# Designing a minibinder for an archaeal THUMP domain-containing protein

An isoleucine on a strand, with aromatic and charged residues around it, is the landmark of this site. The target is a THUMP domain-containing protein from Archaea, possibly just one domain of it, and the binder is a 64-residue minibinder. Nothing here is measured in a lab: every structure is computed, and every effect is judged from a model's assessment of the interface.

Target sequence: MIKVFYFKNRNELKNFLESLKNKFLKGEGEFIYRISGNKLLLFYNGEIEGGNIAYVINKIEEIPELLKDYEFKSFAVRSKRNNSMEDNRIVGKMIKEKMGKIVDLENPDIKVILDDIDGLTIFFIK

Starting binder: QEFSKEFPLFYYPGDIIIGIRKDGSDWFGRVNDDIFTVNTDQEEFVEILFEKLKEAREKILAAQ

Predicted starting complex, target first:
């Protein structure tokens, strides 16, 4: 499983990593991770609370297929990548046109969020 | 091949080099000299990766 975490500061990140170390030593999971600033992309085997389930993608065209099993009517795209406006436009158009979903920037059923973390492009839903 | 940089590991004695990359529907992984490709979903890739990490750890412990 893959999860993404956003921490307010380095101390929260460090405390979380220490908690993962303790789980590993107790035999309660296995963990590897990538860090970019206060962002953590966690690859894990076991039970982990918090964060958001993340999907690693190569191209944004992969997103509609990865969303196909989710039940929602409306959405908003909110990229955190450098070209966020372009991401929001292109991904929004694909989900609208390929999946027949409704754009709702104020009160969407789900938010589709893109980010780049340490050389990997991901998305997750909220 | 473009591999990701090495990951810090909590409890794998010695150096373990891990590479993770996705290219289309293919997952490219590396654990030390074991370079592998998986054309499957993300969950199965992660399971295979941790199986190979376990094997790499066992080799390190056996060589002590």
């Amino acid at each position: 499983m893959i999860k993404v975490f956003y921490f307010k500061n380095r101390n929260e990140l460090k405390n979380f990593l220490e908690s993962l170390k303790n789980k590993f030593l107790k035999g309660e999971g296995e963990f590897i991770y990538r860090i970019s600033g206060n962002k953590l992309l966690l690859f894990y085997n076991g039970e982990i609370e918090g964060g958001n389930i993340a999907y690693v993608i190569n191209k944004i065209e992969e997103i509609p297929e990865l969303l196909k099993d989710y039940e929602f009517k409306s959405f908003a795209v909110r990229s955190k990548r450098n070209n966020s406006m372009e991401d929001n436009r292109i991904v929004g158009k694909m989900i609208k046109e390929k999946m027949g979903k409704i754009v709702d920037l104020e009160n969407p059923d789900i938010k589709v969020i893109l980010d780049d973390i340490d050389g990997l492009t991901i998305f997750f839903i909220k | 091949q473009e591999f990701s940089k090495e990951f810090p590991l909590f409890y794998y004695p010695g150096d373990i080099i891990i590479g993770i990359r996705k290219d289309g529907s293919d997952w490219f992984g590396r654990v030390n000299d074991d370079i592998f490709t998986v054309n499957t979903d993300q969950e199965e890739f992660v399971e295979i990766l941790f199986e190979k990490l376990k094997e790499a750890r066992e080799k390190i412990l056996a060589a002590q």

The binder begins with a long loop, followed by two strands and a helix. Each variant is made from the best design so far and compared with it. Replacements are always in the binder, and the target's residues are marked as such.

Variant 1. Q: Binder I20, on the first strand, packs on target F43 and makes a backbone hydrogen bond to target R34, while helix residue L53 rests on target I32. Is I20->K/L53->A predicted to be a stronger or weaker binder than the starting design? A: Weaker. The pose shifts, K20 only grazes target G119 and L120, and A53 lies against target E30. Putting a charge beside an aromatic ring and shortening a leucine could each cost hydrophobic packing.

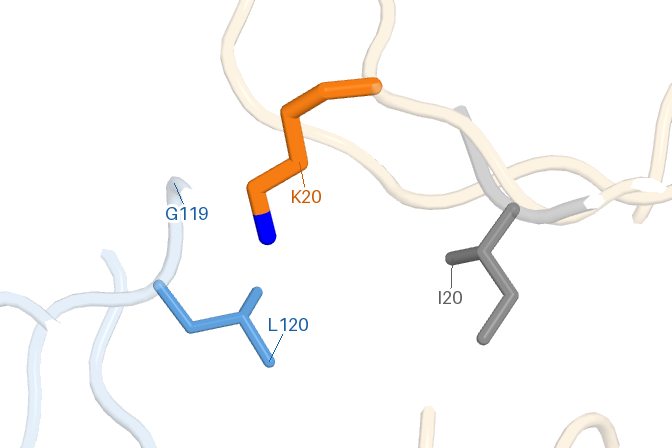
I20->K near target G119 and L120, with the old binder laid onto the new pose; the old side chain is gray, the new one orange and target residues blue. Throughout, dashed lines are the polar contacts of just the one model drawn; only those that persist from model to model count as bonds in the text.

Variant 2. Q: On the first strand, I18 packs on target I32 and D23 brushes target N58. Could I18->V/D23->E give a tighter predicted hold? A: Yes, a tighter hold, and both replacements are carried forward. V18 touches target I32 more lightly, and E23 still only brushes target N58. The contacts do not explain the gain.

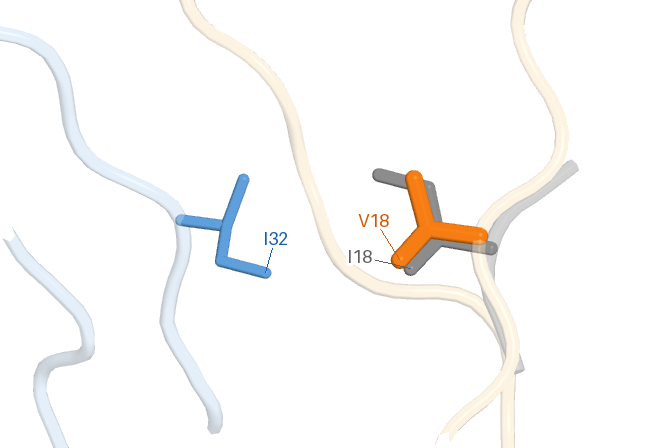
I18->V beside target I32.

Variant 3. Q: Helix residue V46 packs on target I2. Does V46->A affect modelled binding? A: It seems to: binding weakens, so valine stays. A46 makes only a glancing contact with target M1. A lone methyl group is probably too short to fill the space against the target's isoleucine.

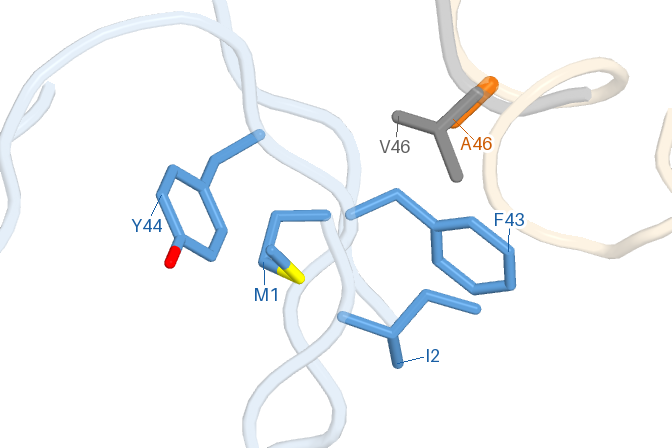
V46->A with target M1, I2, F43 and Y44.

Variant 4. Q: In the long loop, E6 has no steady partner, P8 packs on target Y33, and Y11 skims target F24 and L25. Is E6->D/P8->F/Y11->H predicted to be stronger or weaker? A: Stronger, and it becomes the best design so far. D6 remains free, F8 packs on target R34, G119 and L120, and H11 lies on target Y33, with a hydrogen bond between their backbones. An aromatic ring suits the flat face of an arginine and a nearby leucine. The loop probably fits better, though no single replacement can take the credit.

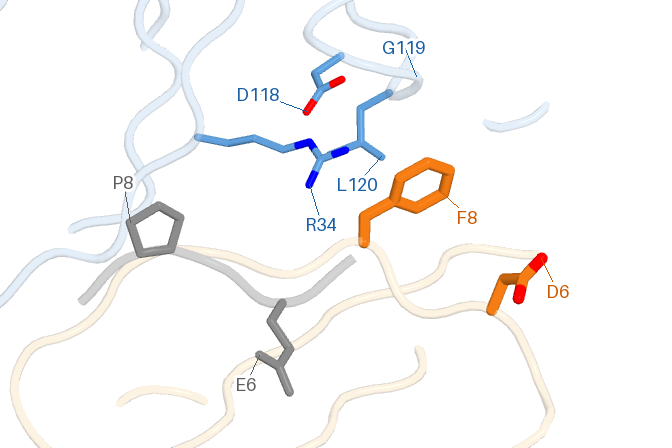
P8->F and E6->D with target R34, D118, G119 and L120, the old binder laid onto the new pose.

Variant 5. Q: Loop residue F10 now packs on target I32, Y33, R34, L41, F43 and L120. Y12 packs on target I32 and hydrogen-bonds to target E30, and helix residue L49 grazes target I32 and F43. Could F10->Y/Y12->R/L49->K tighten the predicted hold? A: No, it is far looser, and the variant is dropped. The model cannot place this binder reliably, so there are no new contacts to read. A hydroxyl and two positive charges may all be awkward on so hydrophobic a surface.

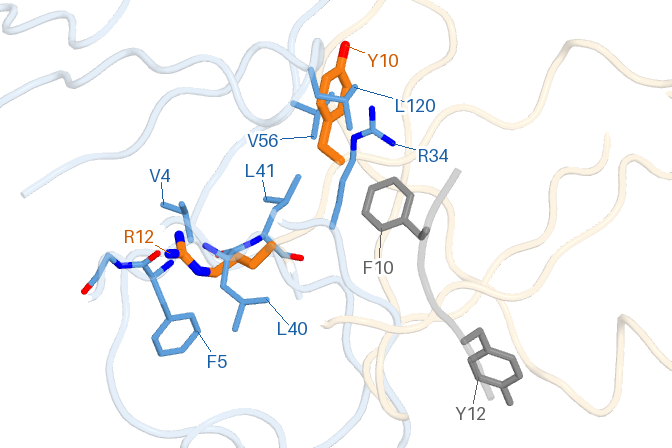
F10->Y and Y12->R laid onto the earlier design's pose, with target residues including R34, L40, L41 and L120.

Variant 6. Q: Helix residue A56 has no steady contact with the target. Does A56->V affect modelled binding? A: It doesn't appear to, and alanine stays. V56 finds no partner either, which probably explains the tolerance. Elsewhere, binder E23 and G24 gain backbone hydrogen bonds to target N58, without a net benefit.

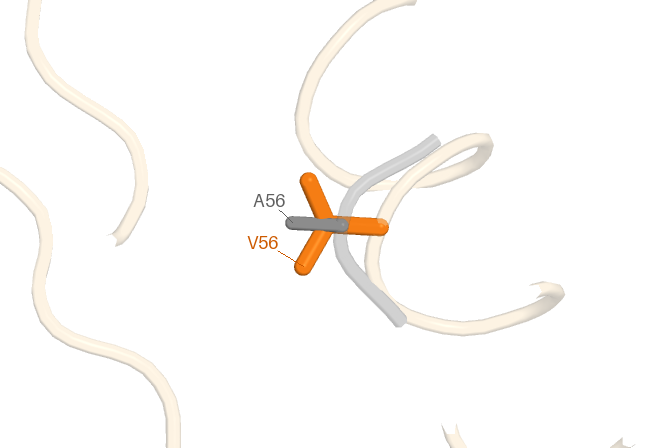
A56->V, with no target residue close enough to draw.

Variant 7. Q: Loop residue D6 makes no lasting contact. Is D6->E, a return to the starting residue, predicted to be stronger or weaker? A: Stronger, and it is carried forward. E6 has no partner either, so any effect is presumably indirect: binder Y12 now packs on target E30, and E23 makes a backbone hydrogen bond to target N58. This suggests that variant 4 owed its gain to F8, H11 or both.

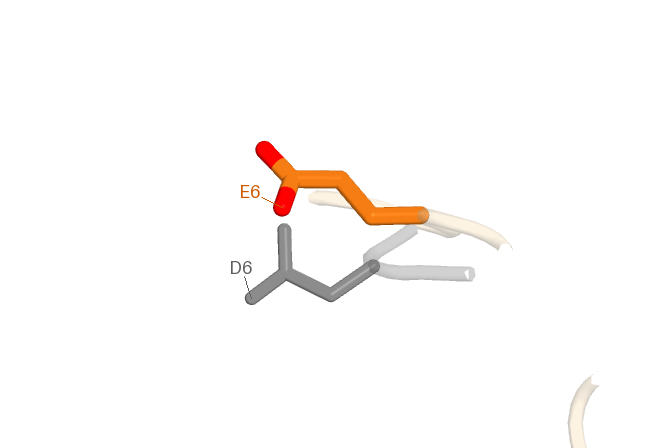
D6->E, with no target residue close enough to draw.

Variant 8. Q: Loop residue F10 sits among target I32, Y33, R34, F43 and L120. Could F10->P give a tighter predicted hold? A: No, a much looser one, so F10 stays. P10 lies against target K21, F31 and Y33, and binder F8 loses target R34, G119 and L120. Proline is smaller and restricts the backbone, so it probably both vacates the hydrophobic patch and redirects the loop.

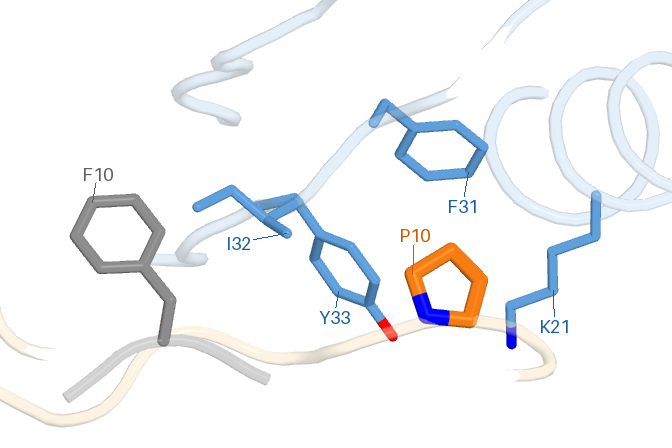
F10->P with target K21, F31, I32 and Y33, the old binder laid onto the new pose.

Variant 9. Q: Loop residue F7 has no steady target contact, and helix residue K54 just reaches target E30. Does F7->L/K54->R affect modelled binding? A: It seems to: binding weakens greatly, and neither is kept. L7 stays free, while R54 forms a salt bridge with target E30. However, binder Y12 comes away from target F24 and E30, and P13 from target F24. Arginine may compete with Y12 for the glutamate, or F7 may help shape the loop.

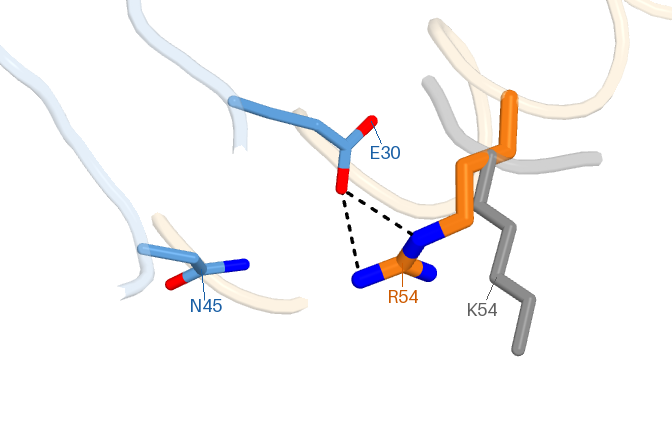
K54->R with target E30 and N45.

Variant 10. Q: Loop residue K5 and second-strand G29 have no steady partners, and helix residue L53 grazes target E30 and I32. Is K5->L/G29->A/L53->A predicted to be stronger or weaker? A: Much weaker, and it is set aside. None of the new residues holds a contact. Binder F8 loses target R34, and Y12 loses target F24 and E30, so the loop seems to be disturbed indirectly.

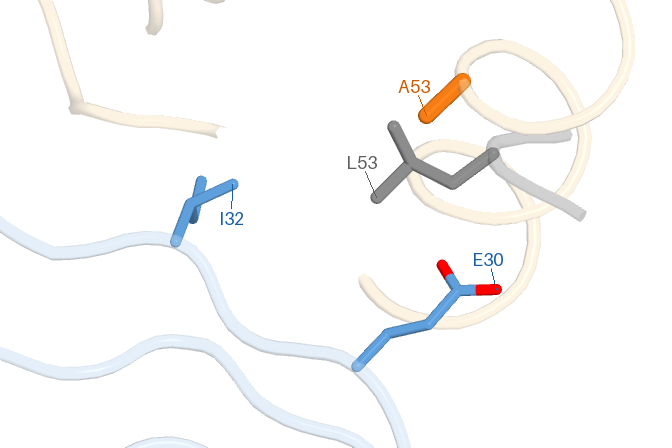
L53->A with target E30 and I32.

Variant 11. Q: K5 is free in the loop, and K54 on the helix lightly touches target E30. Could K5->L/K54->R tighten the predicted hold? A: No, it is looser, so both lysines stay. L5 has no partner, and R54 again bridges to target E30. The pose shifts, pulling binder F8 off target G119 and L120. Binder E6 pairs with target R34 but also nears the like charge of target D118. The new salt bridges apparently cannot offset the displaced loop.

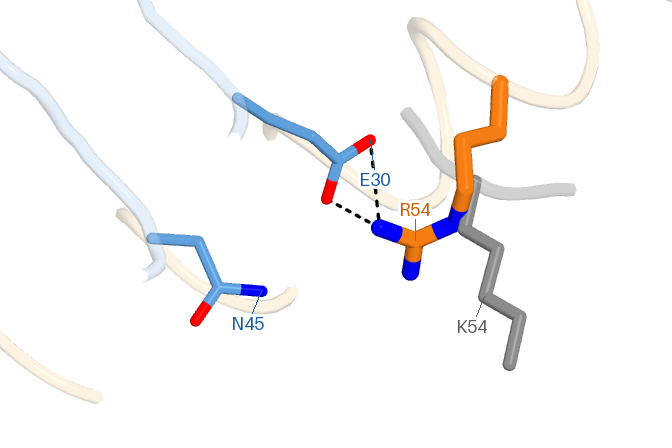
K54->R beside target E30 and N45.

Variant 12. Q: G29, on the second strand, makes no steady target contact. Does G29->A alone affect modelled binding? A: It seems to: binding weakens, and glycine stays. A29 has no target partner, yet the pose shifts. Binder F8 leaves target R34, G119 and L120, while F7 moves onto target I32 and Y33. The added methyl may crowd the binder's own structure.

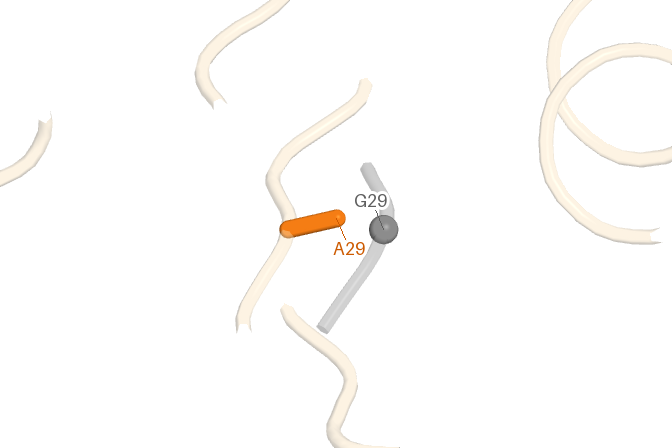
G29->A, with no target residue close enough to draw.

Variant 13. Q: Neither K5 nor F7 in the loop holds on to the target. Is K5->L/F7->L predicted to be stronger or weaker? A: Far weaker, and it is dropped. In a shifted pose, L5 packs on target I32, R34 and F43, and L7 on target I32, while binder F8 loses its usual partners. The leucines seem to take over the hydrophobic patch in a poorer arrangement.

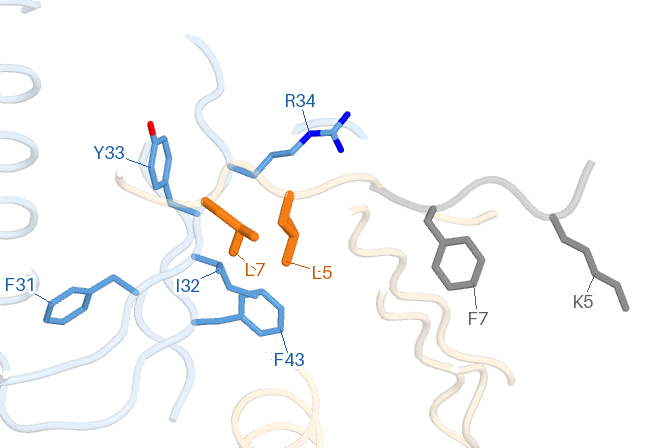
K5->L and F7->L with target F31, I32, Y33, R34 and F43, the old binder laid onto the new pose.

Variant 14. Q: Loop residue D15 has no steady partner on the target. Could D15->N give a tighter predicted hold? A: No, the hold stays similar, and aspartate is retained. N15 makes no contact either, so the charge here probably matters little.

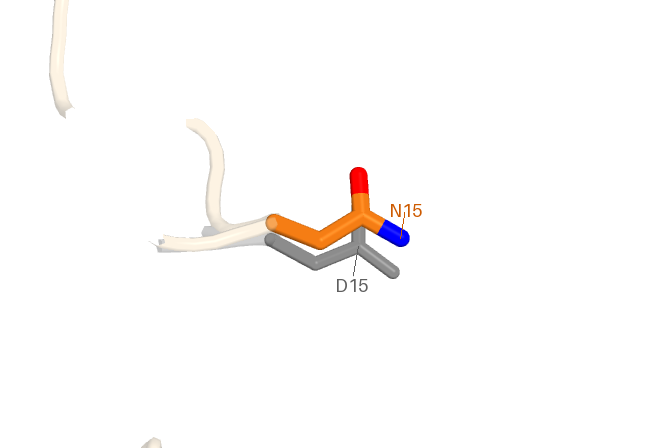
D15->N, with no target residue close enough to draw.

Variant 15. Q: In the loop, H11 packs on target Y33 and pairs with its backbone, while K5 and D15 are free. Does K5->L/H11->Y/D15->N affect modelled binding? A: It seems to: binding weakens greatly, and none is kept. L5 and N15 stay free, but the pose shifts. Y11 trades target Y33 for target F24, and binder F8 is displaced. Since D15->N alone changes little, the other two replacements are the likelier causes.

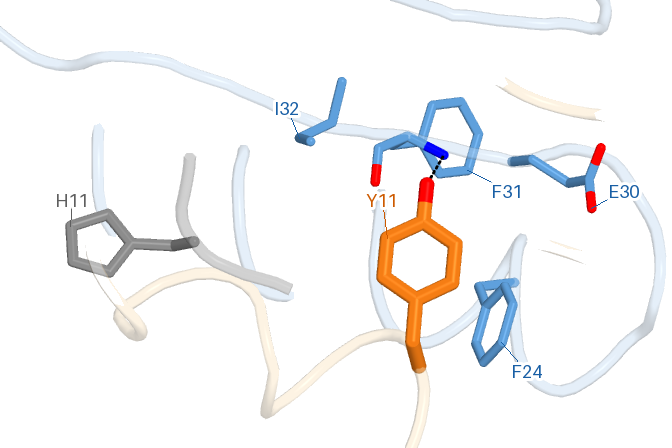
H11->Y with target F24, E30, F31 and I32, the old binder laid onto the new pose.

Variant 16. Q: Loop residue H11 pairs with target Y33, and Y12 packs on target F24, E30 and I32, hydrogen-bonding to the glutamate. Helix residue Q42 packs on target I2 and Y55 and hydrogen-bonds to the backbone of target A54 and V56. Is H11->F/Y12->L/Q42->A predicted to be stronger or weaker? A: Much weaker, so it is discarded. The pose shifts, F11 moves to target K21 and L25, L12 loses contact, and A42 only grazes target I2. Losing the hydrogen bonds at all three positions probably hurts, though their shares cannot be separated.

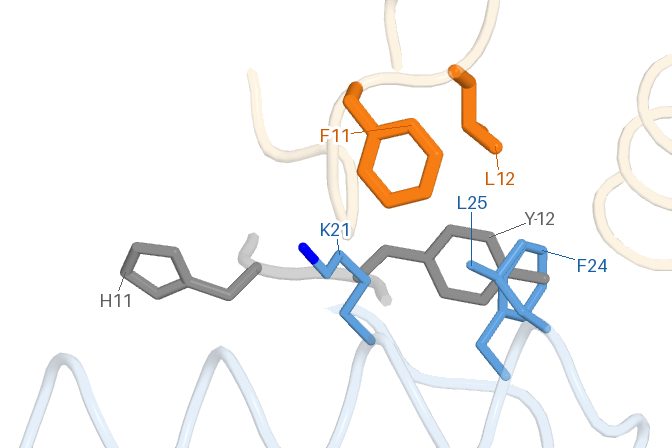
Y12->L and H11->F with target K21, F24 and L25, the old binder laid onto the new pose.

Variant 17. Q: Loop residue K5 has no steady target contact. Could K5->L by itself tighten the predicted hold? A: No, it is far looser, and lysine stays. L5 has no partner, but the pose shifts, binder F8 leaves target R34, G119 and L120, and E6 approaches target D118. Lysine may help keep the loop in position. This replacement could account for much of the loss in variants 10, 11, 13 and 15.

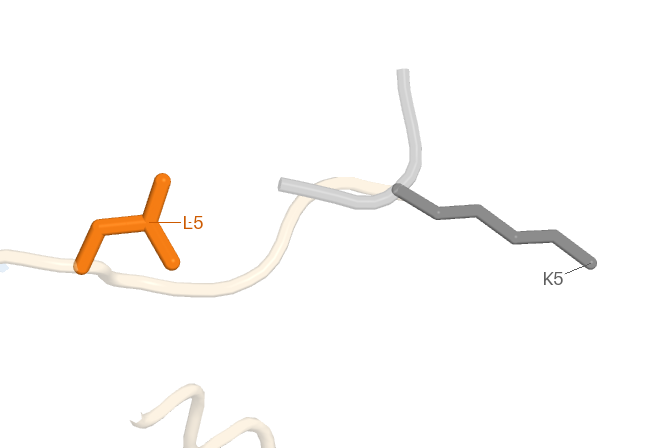
K5->L, with the old binder laid onto the new pose and no target residue close enough to draw.

The best design overall is variant 7, which differs from the start by P8->F/Y11->H/I18->V/D23->E. It is predicted to bind far better than the starting design, and its interface is modelled with confidence.

Final binder: QEFSKEFFLFHYPGDIIVGIRKEGSDWFGRVNDDIFTVNTDQEEFVEILFEKLKEAREKILAAQ

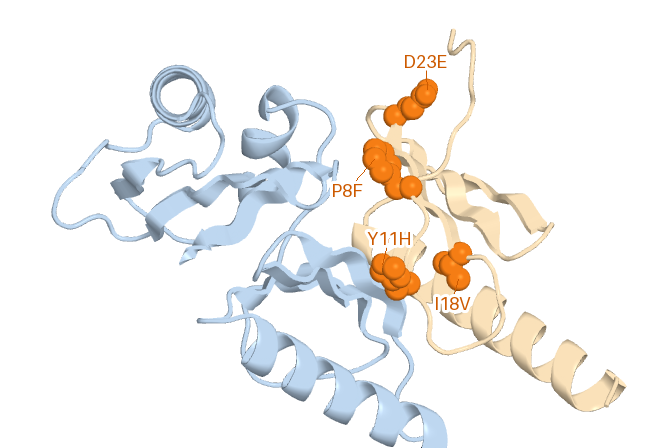
The whole final complex, with the target pale blue, the binder pale orange and side chains that differ from the start as orange spheres.

What does this target want from a binder? The predictions favor a loop laid along the target's strand from I32 to R34. Binder F10 covers the hydrophobic patch around target I32 and F43, and F8 covers target R34 and L120. Binder L9 and H11 supply backbone hydrogen bonds, while Y12 offers a ring to target F24 and a hydrogen bond to target E30. Of these, only F10 is tested alone.

Beyond the loop, the favored design has hydrophobic side chains at binder V18, I20, W27, V46 and F50, and an amide at Q42 that reaches the target's backbone. Binder K22 and R57 pair with target E62 and E30, respectively, although neither is varied here.

The predictions also favor keeping binder K5, E6 and G29, even though they hold no steady target contact. They argue against proline at binder position 10, alanine at 46 and leucine at 5, and, less certainly, against putting charges on the hydrophobic patch. New contacts bring no predicted gain in any variant that pulls binder F8 or Y12 out of place.